Mutating a minibinder against a COQ10 START domain protein

The target is the coenzyme Q-binding protein COQ10 START domain-containing protein of Hydrocarboniphaga effusa.

Target sequence: MRRPIRNFLATLVGLLPLTAQAVSIESLTITKTDDRYRVTLQARLDASADRAFAVLTRYEALPDISRAVKLVRLEPDAPADMQRVYTRMRACFSFFCRTLDQVQDMRSSASPNGGSLSATVLPDKSDLRYGQADWTVDRCATANETCLSFVAVVEPKFWIPPVIGPWAMERKLRQEALETTQGIERLAKAAP

Starting binder, the first reference: NPENEPLDLNIPEEDMKKIFKEAIEEAKKKGVKAGLDLLIQRLSEKSGVSEKRIYARFHRDFLQ

This is the structural model for those sequences.
Amino acid sequence: MRRPIRNFLATLVGLLPLTAQAVSIESLTITKTDDRYRVTLQARLDASADRAFAVLTRYEALPDISRAVKLVRLEPDAPADMQRVYTRMRACFSFFCRTLDQVQDMRSSASPNGGSLSATVLPDKSDLRYGQADWTVDRCATANETCLSFVAVVEPKFWIPPVIGPWAMERKLRQEALETTQGIERLAKAAP
Amino acid sequence: NPENEPLDLNIPEEDMKKIFKEAIEEAKKKGVKAGLDLLIQRLSEKSGVSEKRIYARFHRDFLQ
């Protein structure tokens, strides 16, 4: 009863294939046209859509979802039916790092089995010239599974190094998409 | 593990632009290896991070 076998078995379970697909990425496409990057993501989360939507709209939790997000603040003068959210990010890929400030107007709409979120960047207050992101979460095949759809278009104001820069942007956007979906699932599975 | 950490060089954007412009010109004159060597050297000089460490990160992220 006091043998370390229980701890060893728990460690073995943690190393077995159960660590494979907490999040299942069904598709992730990143395209660049001129200076705009479009991200399209379809994923399945091992969490209920109601909980995933609650996490998605809990903007103060963004630093717990993505390591890049260093500060989140709700701004006071949001339009009606919206929340205005300031974020400061330290976004790094390889040896390229930038501190990015963004202000976005968020509009969310709950549905019976999840919800939707539309985020629009305010260019005059942000390091993006353009930004629009649209999230949809809905119940998948079971009540414990979420179908997540995400489409974003961003145009940076900051310089992108030639040759390797667009490739680095694609890889960074891919990394952030994966980290964000994993973070949403992790927080959605956590007991309140 | 430091390998999974970002390698933040903290180089101002204007300096980064100059470094890349010079490296691309060097590559045009003397080939891709010479351009890459100059890039790593100038990044190291400006950041204080060793060339070995910068090259290893570049190789991992862009040549793998």
């Amino acid at each position: 009863m006091r043998r370390p076998i229980r701890n060893f078995l728990a460690t073995l379970v943690g190393l077995l294939p159960l660590t494979a697909q907490a999040v299942s990425i069904e598709s992730l496409t990143i395209t660049k046209t001129d200076d705009r990057y479009r991200v399209t993501l379809q994923a399945r989360l091992d969490a209920s859509a109601d909980r995933a939507f609650a996490v998605l709209t809990r903007y103060e939790a963004l630093p717990d979802i993505s390591r890049a997000v260093k500060l989140v603040r709700l701004e006071p003068d949001a339009p009606a039916d919206m929340q205005r959210v300031y974020t400061r990010m330290r976004a790094c890929f390889s040896f390229f790092c930038r501190t990015l400030d963004q202000v976005q107007d968020m509009r969310s709409s709950a549905s019976p089995n999840g919800g939707s979120l539309s985020a629009t960047v305010l260019p005059d207050k942000s390091d993006l010239r353009y930004g629009q992101a649209d999230w949809t979460v809905d119940r998948c095949a079971t009540a414990n599974e979420t179908c997540l759809s995400f489409v974003a278009v961003v145009e940076p104001k900051f310089w992108i190094p030639p040759v390797i820069g667009p490739w680095a942007m694609e890889r960074k956007l891919r990394q952030e998409a994966l980290e964000t979906t994993q973070g949403i699932e992790r927080l959605a599975k956590a007991a309140p | 593990n430091p390998e999974n950490e970002p390698l933040d060089l903290n180089i101002p954007e204007e300096d980064m632009k100059k470094i890349f412009k010079e490296a691309i010109e060097e590559a045009k004159k003397k080939g891709v290896k010479a351009g890459l060597d100059l890039l790593i050297q100038r990044l190291s000089e400006k950041s204080g991070v060793s060339e070995k460490r910068i090259y290893a990160r570049f190789h991992r992220d862009f040549l793998q």

Every structure here is a computed model, and every binding outcome is a prediction rather than a measurement.

Problem: Does the binder lose affinity with aspartate 8 to glutamate, phenylalanine 20 to tyrosine and isoleucine 24 to methionine?

Solution: Yes, predicted affinity falls, and no reliable pose emerges. In the reference, Asp8 forms a salt bridge with target Arg90, and Phe20 rests against target Phe96, Trp159, Pro161 and Pro162. A hydroxyl may suit that nonpolar patch poorly, but the mutations cannot be judged separately.

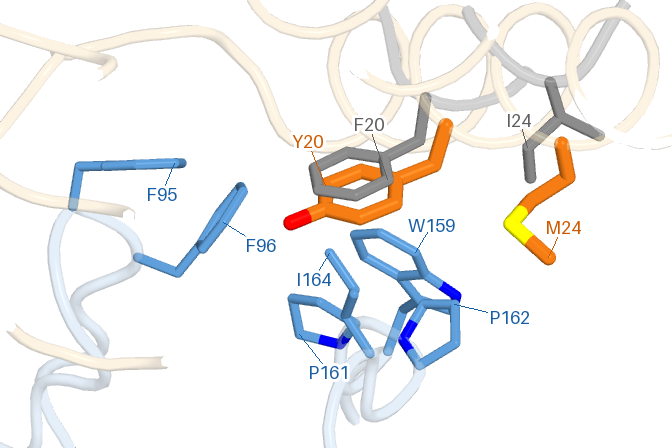
Tyr20 and Met24 near target Trp159, Pro162 and Ile164, with old side chains gray, new ones orange and target residues blue. Dashes in these pictures mark polar contacts in a single prediction; the discussion ignores those that don't recur across predictions.

Problem: Classify the binder with aspartate 8 to lysine and arginine 57 to tyrosine as affinity-enhancing, affinity-reducing or neutral.

Solution: Affinity-reducing, by prediction, with an uncertain pose. Lysine puts a positive charge where Asp8 pairs with target Arg90, so repulsion is plausible. Tyrosine also replaces the flexible Arg57, which lies against target Ser94 and Phe95.

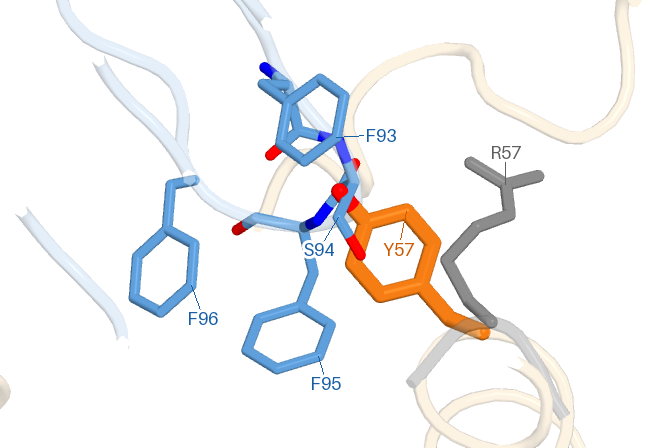
Arginine 57 to tyrosine, laid onto the reference pose beside target Ser94 and Phe95.

Problem: What would you expect proline 12 to serine and phenylalanine 20 to tryptophan to do to the binder's grip, if anything?

Solution: Probably nothing, and the reference stays. Neither residue at binder position 12 steadily touches the target. Trp20 keeps phenylalanine's partners, reaches target Ile164 and hydrogen-bonds to the Pro162 backbone. However, binder Leu7 and Arg57 leave target Phe95, perhaps offsetting that gain.

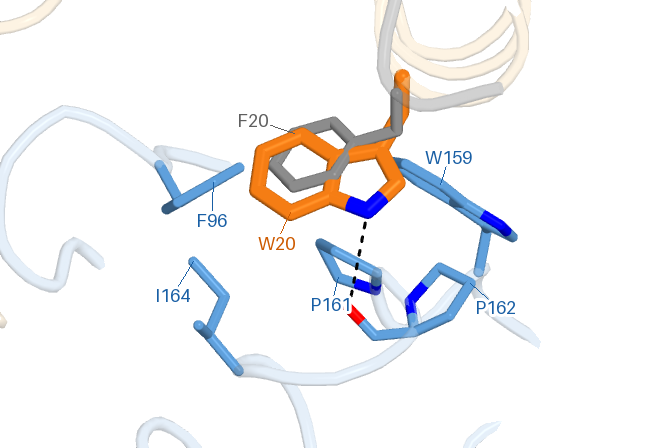
Phenylalanine 20 to tryptophan among target Phe96, Trp159, Pro162 and Ile164.

Problem: Is binding preserved when the binder carries leucine 7 to serine and leucine 43 to glutamate?

Solution: No, predicted binding is reduced, and the model cannot place the binder with confidence. Both leucines, one in the opening loop and one in helix 2, contact target Phe95. A small polar group and a charge probably make poor cover for that ring.

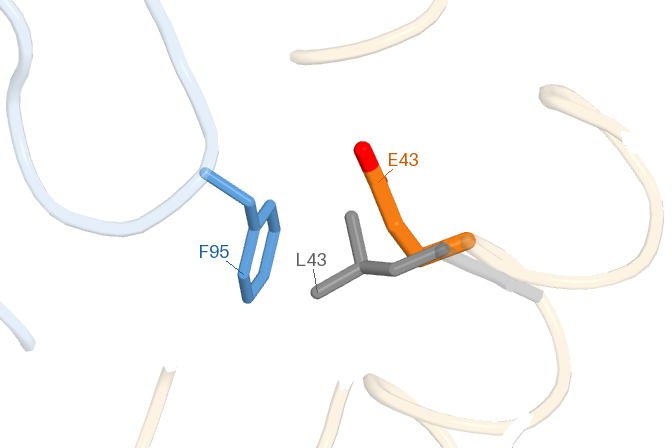
Leucine 43 to glutamate beside target Phe95.

Problem: I'm planning to introduce phenylalanine 20 to alanine, arginine 57 to tryptophan and phenylalanine 62 to valine into the binder. What happens to binding?

Solution: Predicted binding decreases, with no dependable pose. Phe20 covers the patch around target Trp159, while Phe62 touches target Phe93, Ser94, Phe96, Ile164 and Ala168. Shrinking both may remove too much nonpolar surface, and Trp57 could crowd target Phe95.

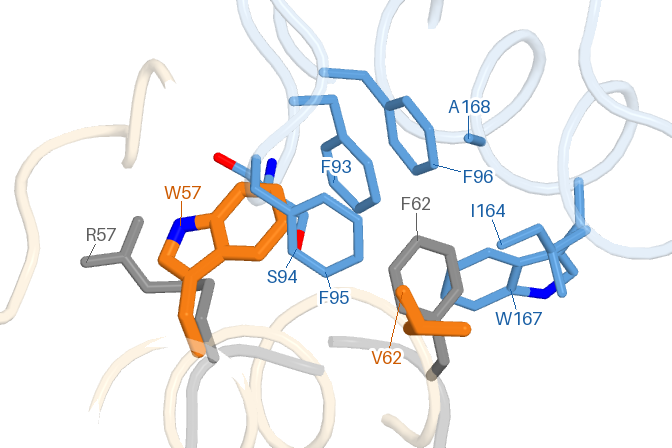
Val62 and Trp57 laid onto the reference pose near target Phe93, Phe95 and Ala168.

Problem: Please excuse the basic question, but what do lysine 17 to arginine, phenylalanine 20 to tryptophan and arginine 60 to histidine do to the binder's affinity?

Solution: They leave predicted affinity about level and are not kept. Arg17 leans on target Trp159 as lysine does, Trp20 again reaches target Ile164, and His60 grazes target Arg171. Binder Phe62 loses target Phe93 and Phe96, so contacts seem merely redistributed.

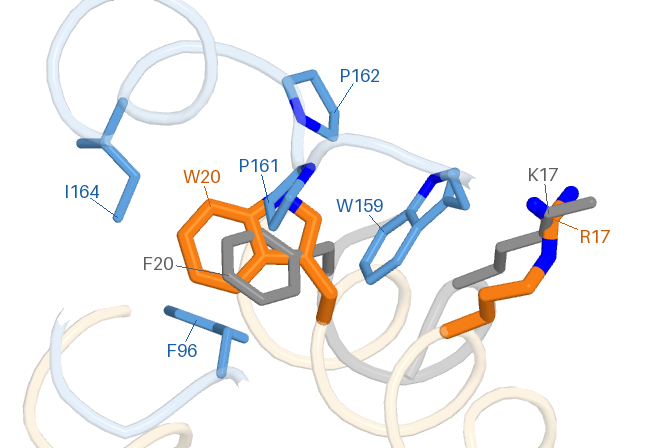
Trp20 and Arg17 near target Trp159, Pro162 and Ile164.

Problem: Does the binder lose affinity with leucine 7 to alanine and glutamate 13 to arginine?

Solution: Yes, affinity is predicted to drop, and the pose is unresolved. Glu13, in helix 1, forms a salt bridge with target Arg98 and a hydrogen bond to the Trp159 backbone. Arginine would bring like charges together, while Ala7 offers target Phe95 less surface.

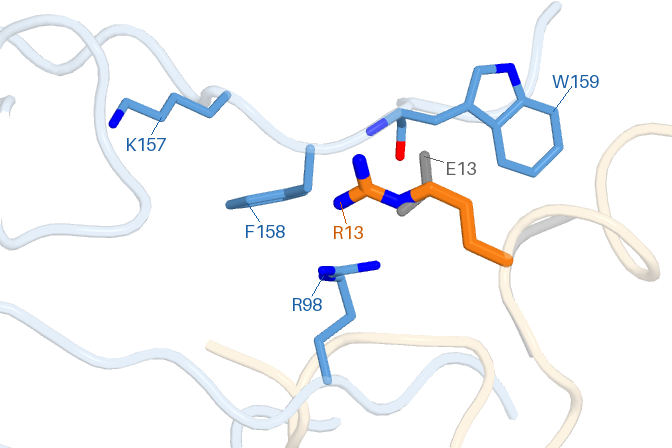
Glutamate 13 to arginine, laid onto the reference pose near target Arg98 and Trp159.

Problem: Classify the binder with glutamate 13 to glutamine, isoleucine 24 to leucine and leucine 43 to threonine: enhancing, reducing or neutral?

Solution: Neutral in the prediction, so the reference stands. Gln13 gives up the salt bridge and the contact with target Trp159 but still lies against Arg98, suggesting that the charge is dispensable here. Thr43 retains target Phe95, and Leu24, like isoleucine, makes no lasting contact.

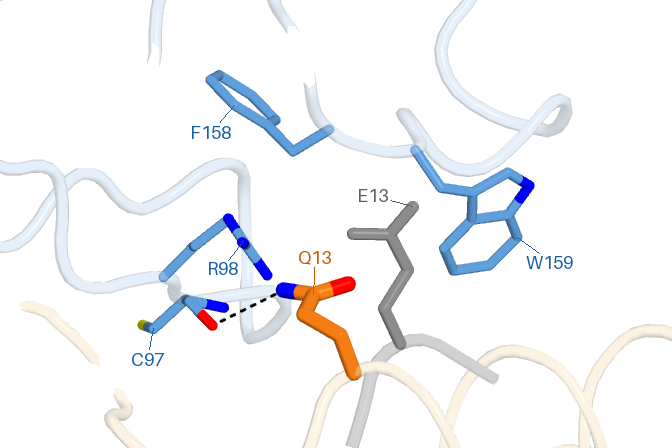
Glutamate 13 to glutamine near target Arg98 and Trp159.

Problem: Kindly tell me what you would expect from leucine 7 to tyrosine, glutamate 13 to leucine and leucine 43 to arginine in the binder.

Solution: Probably weaker binding, and the model settles on no clear pose. Leu13 cannot make glutamate's polar bonds to target Arg98 and Trp159. Tyr7 and Arg43 bring bulk and charge where leucines flank target Phe95. Any of these could be responsible.

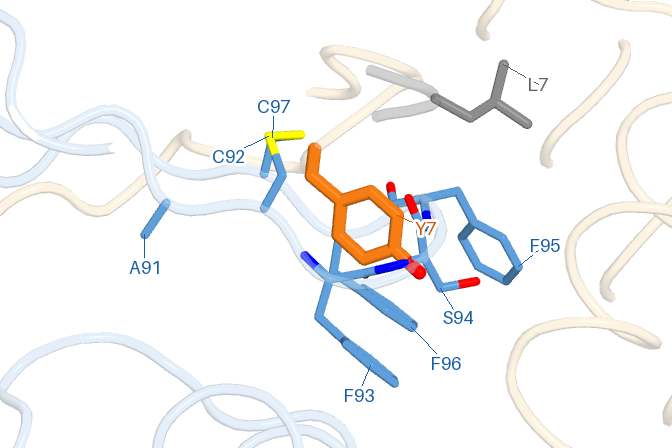
Leucine 7 to tyrosine, laid onto the reference pose near target Cys92 and Phe95.

Problem: Is binding preserved in the binder with proline 6 to valine, phenylalanine 20 to valine and phenylalanine 62 to isoleucine?

Solution: Yes, predicted binding is essentially preserved, and the reference remains. Val6 keeps target Cys92, and Val20 keeps Phe96, Trp159 and Pro162. Ile62 retains only target Phe93, and binder Glu13 loses its hydrogen bond to Trp159. The contacts do not explain why these losses cost so little.

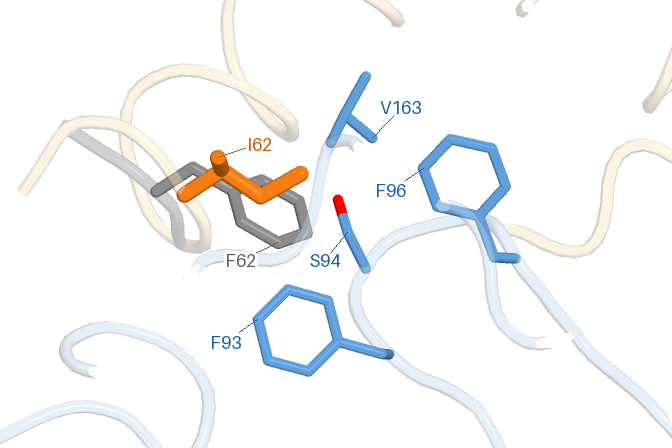
Phenylalanine 62 to isoleucine near target Phe93 and Phe96, with the old binder laid onto the new pose.

Problem: I'm planning aspartate 8 to threonine, asparagine 10 to tyrosine and methionine 16 to leucine in the binder. What happens to binding?

Solution: It decreases in the model, which finds no trustworthy pose. Asp8 and Asn10 both hold target Arg90, through a salt bridge and a hydrogen bond, so replacing them together may release it. Leu16 also alters a contact with target Trp159.

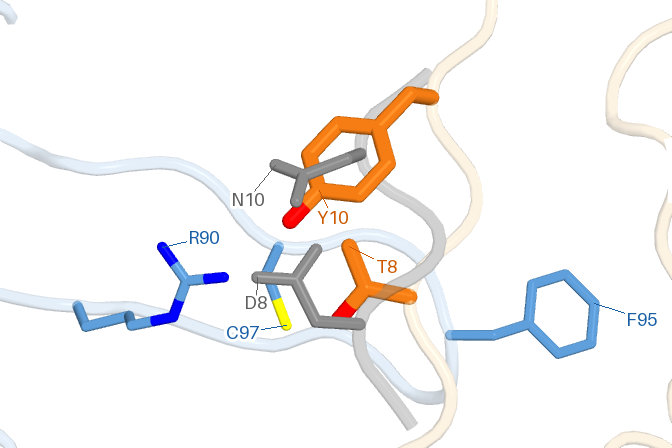
Thr8 and Tyr10 near target Arg90, Phe95 and Cys97.

Problem: What do leucine 43 to glutamine and phenylalanine 58 to glycine do to the binder's affinity?

Solution: They raise predicted affinity greatly, and this variant becomes the reference. Both original residues press on target Phe95, whereas Gln43 only brushes Ser94 and Phe95, and Gly58 only brushes Phe95 and Trp167.

The pose shifts. Binder Leu9 gains a backbone-to-backbone hydrogen bond with target Phe95, Glu13 reaches Phe96, and Ile24 meets Ile164. Binder Phe20 leaves target Phe96, and the hydrogen bonds from Glu13 to Trp159 and Asp61 to Ser94 disappear. Removing a ring from helix 3 may let the target's Phe95 segment seat differently, though neither mutation is tried alone.

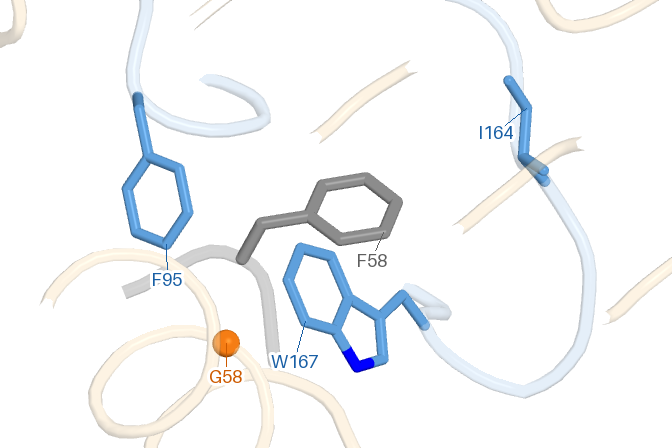
Phenylalanine 58 to glycine near target Phe95, Ile164 and Trp167.

Problem: Does the binder lose affinity with arginine 57 to leucine and aspartate 61 to valine?

Solution: Yes, the predicted loss is large. Leu57 still touches target Phe95, but Val61 removes a negative charge near target Arg171 and Lys172. Binder Ile40 and Phe62 lose target Trp167, and Phe62 also loses Phe95. These losses apparently outweigh new contacts from binder Leu36 to target Ile164 and from Gln43 to the Ser94 backbone.

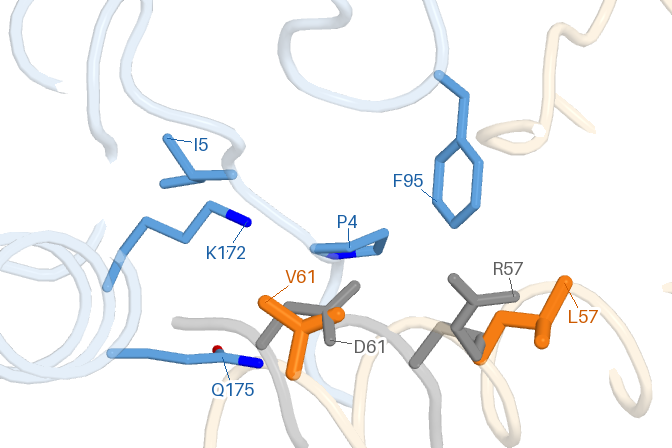
Val61 and Leu57 near target Phe95, Lys172 and Gln175.

Problem: Classify the binder with aspartate 8 to glycine, glycine 35 to alanine and leucine 63 to tryptophan: enhancing, reducing or neutral?

Solution: Strongly reducing, by prediction, with the pose in doubt. Gly8 cannot pair with target Arg90. Added bulk may also clash where Gly35 skims target Ile164, or where Leu63 rests on target Pro166 and hydrogen-bonds through its backbone to Arg171.

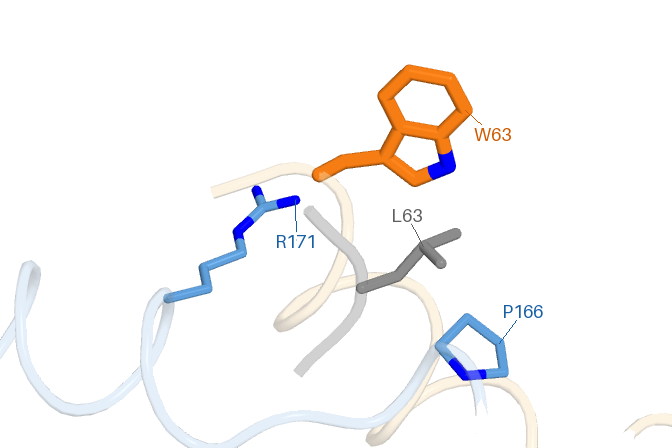
Leucine 63 to tryptophan, laid onto the reference pose beside target Pro166 and Arg171.

Problem: What would you expect aspartate 8 to phenylalanine and arginine 57 to phenylalanine to do to the binder's grip?

Solution: Probably weaken it greatly, and no convincing pose is found. Phe8 cannot form the salt bridge with target Arg90. Phe57 puts a rigid ring beside target Phe95, as in earlier steps that also lower predicted binding.

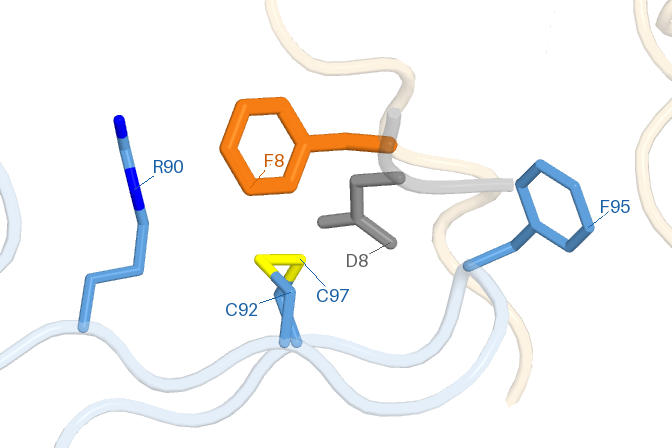
Aspartate 8 to phenylalanine near target Arg90 and Cys97.

Problem: Is binding preserved in the binder with glutamate 13 to aspartate and glutamine 43 to isoleucine?

Solution: No, predicted binding is much reduced and the pose unreliable. Aspartate keeps the charge but may be too short to match Glu13's reach to target Phe96, Arg98 and Trp159. Ile43 puts a branched, nonpolar group where glutamine lightly touches target Ser94 and Phe95.

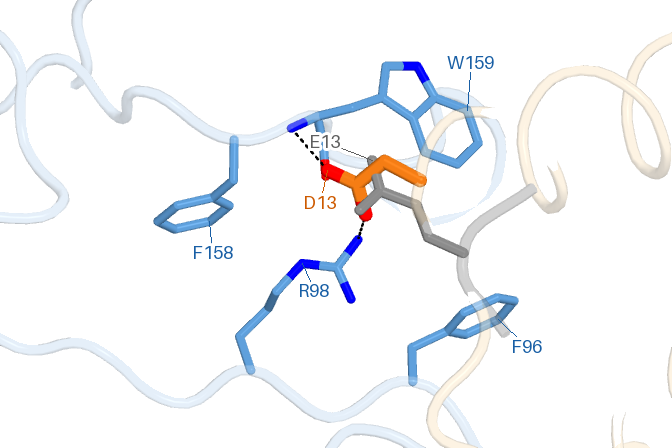
Glutamate 13 to aspartate near target Phe96, Arg98 and Trp159.

Problem: I'm planning asparagine 4 to leucine, arginine 53 to lysine and histidine 59 to asparagine in the binder. What happens to binding?

Solution: Predicted binding increases, and this variant becomes the reference. Asn59 hydrogen-bonds to target Trp167, which histidine only grazes, and binder Gln43 gains a hydrogen bond to the target's Ser94 backbone. Leu4 lies against target Arg67 in place of a backbone hydrogen bond, while position 53 still has no steady contact. The bond to Trp167 is a plausible contributor, but no mutation is isolated.

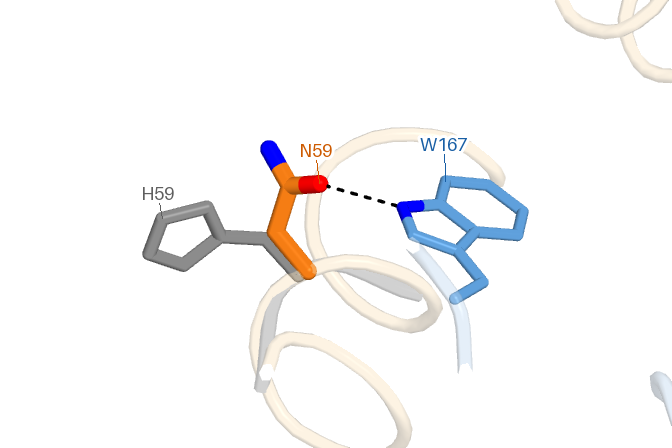
Histidine 59 to asparagine beside target Trp167.

Problem: What do aspartate 8 to glutamate, aspartate 61 to serine and phenylalanine 62 to methionine do to the binder's affinity?

Solution: They sharply reduce predicted affinity. Glu8 keeps the salt bridge with target Arg90, so the trouble probably lies in helix 3. Ser61 makes no stable contact. Phe62 nestles among target Ser94, Phe95, Trp167, Ala168, Met169 and Lys172, but Met62 keeps only Lys172. The pose moves, and although binder Leu36 gains target Ile164, Leu36, Ile40 and Asn59 all lose Trp167.

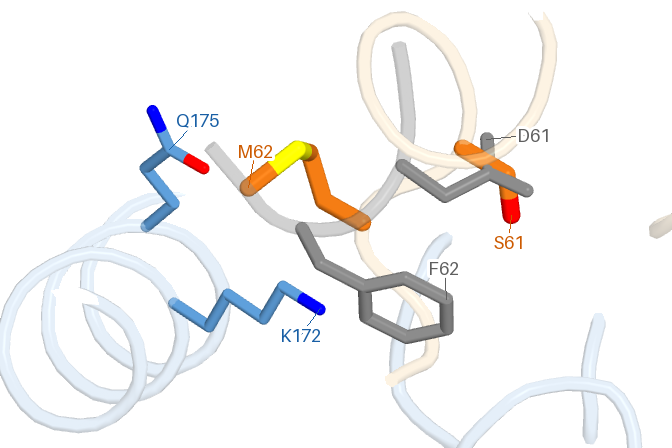
Met62 and Ser61 near target Lys172 and Gln175, with the old binder laid onto the new pose.

The best design carries leucine 43 to glutamine, phenylalanine 58 to glycine, asparagine 4 to leucine, arginine 53 to lysine and histidine 59 to asparagine. It is predicted to bind far better than the start, with a confidently modelled interface.

Final sequence: NPELEPLDLNIPEEDMKKIFKEAIEEAKKKGVKAGLDLLIQRQSEKSGVSEKKIYARGNRDFLQ

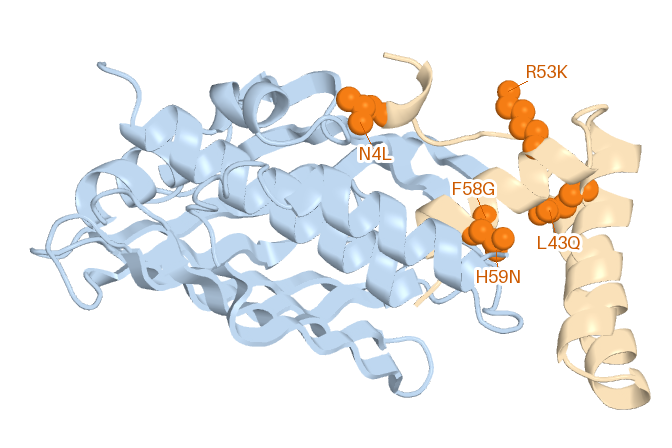
The final complex, with the target pale blue, the binder pale orange and side chains that differ from the start as orange spheres.

The predictions favor a binder that covers the target's aromatic residues. Binder Leu7, Leu9, Ile54 and Arg57 surround target Phe95, with Leu9 adding a backbone hydrogen bond and neutral, polar Gln43 bonding to neighboring Ser94. Binder Met16, Lys17 and Phe20 cover target Trp159, and position 20 tolerates hydrophobic side chains from valine to tryptophan in the starting pose. Binder Leu36, Ile40, Asn59 and Phe62 engage target Trp167. In this final pose, the models favor tiny glycine at 58, a ring at 62 and aspartate at 61.

They also favor binder Asp8 opposite target Arg90, and a long polar side chain at 13, such as glutamate, opposite target Arg98. They disfavor positive charge at 8 or 13, charge at 43, aromatic rings at 57, replacing Leu7, and changes that uncover target Trp167. Because every step combines mutations, these preferences remain inferences.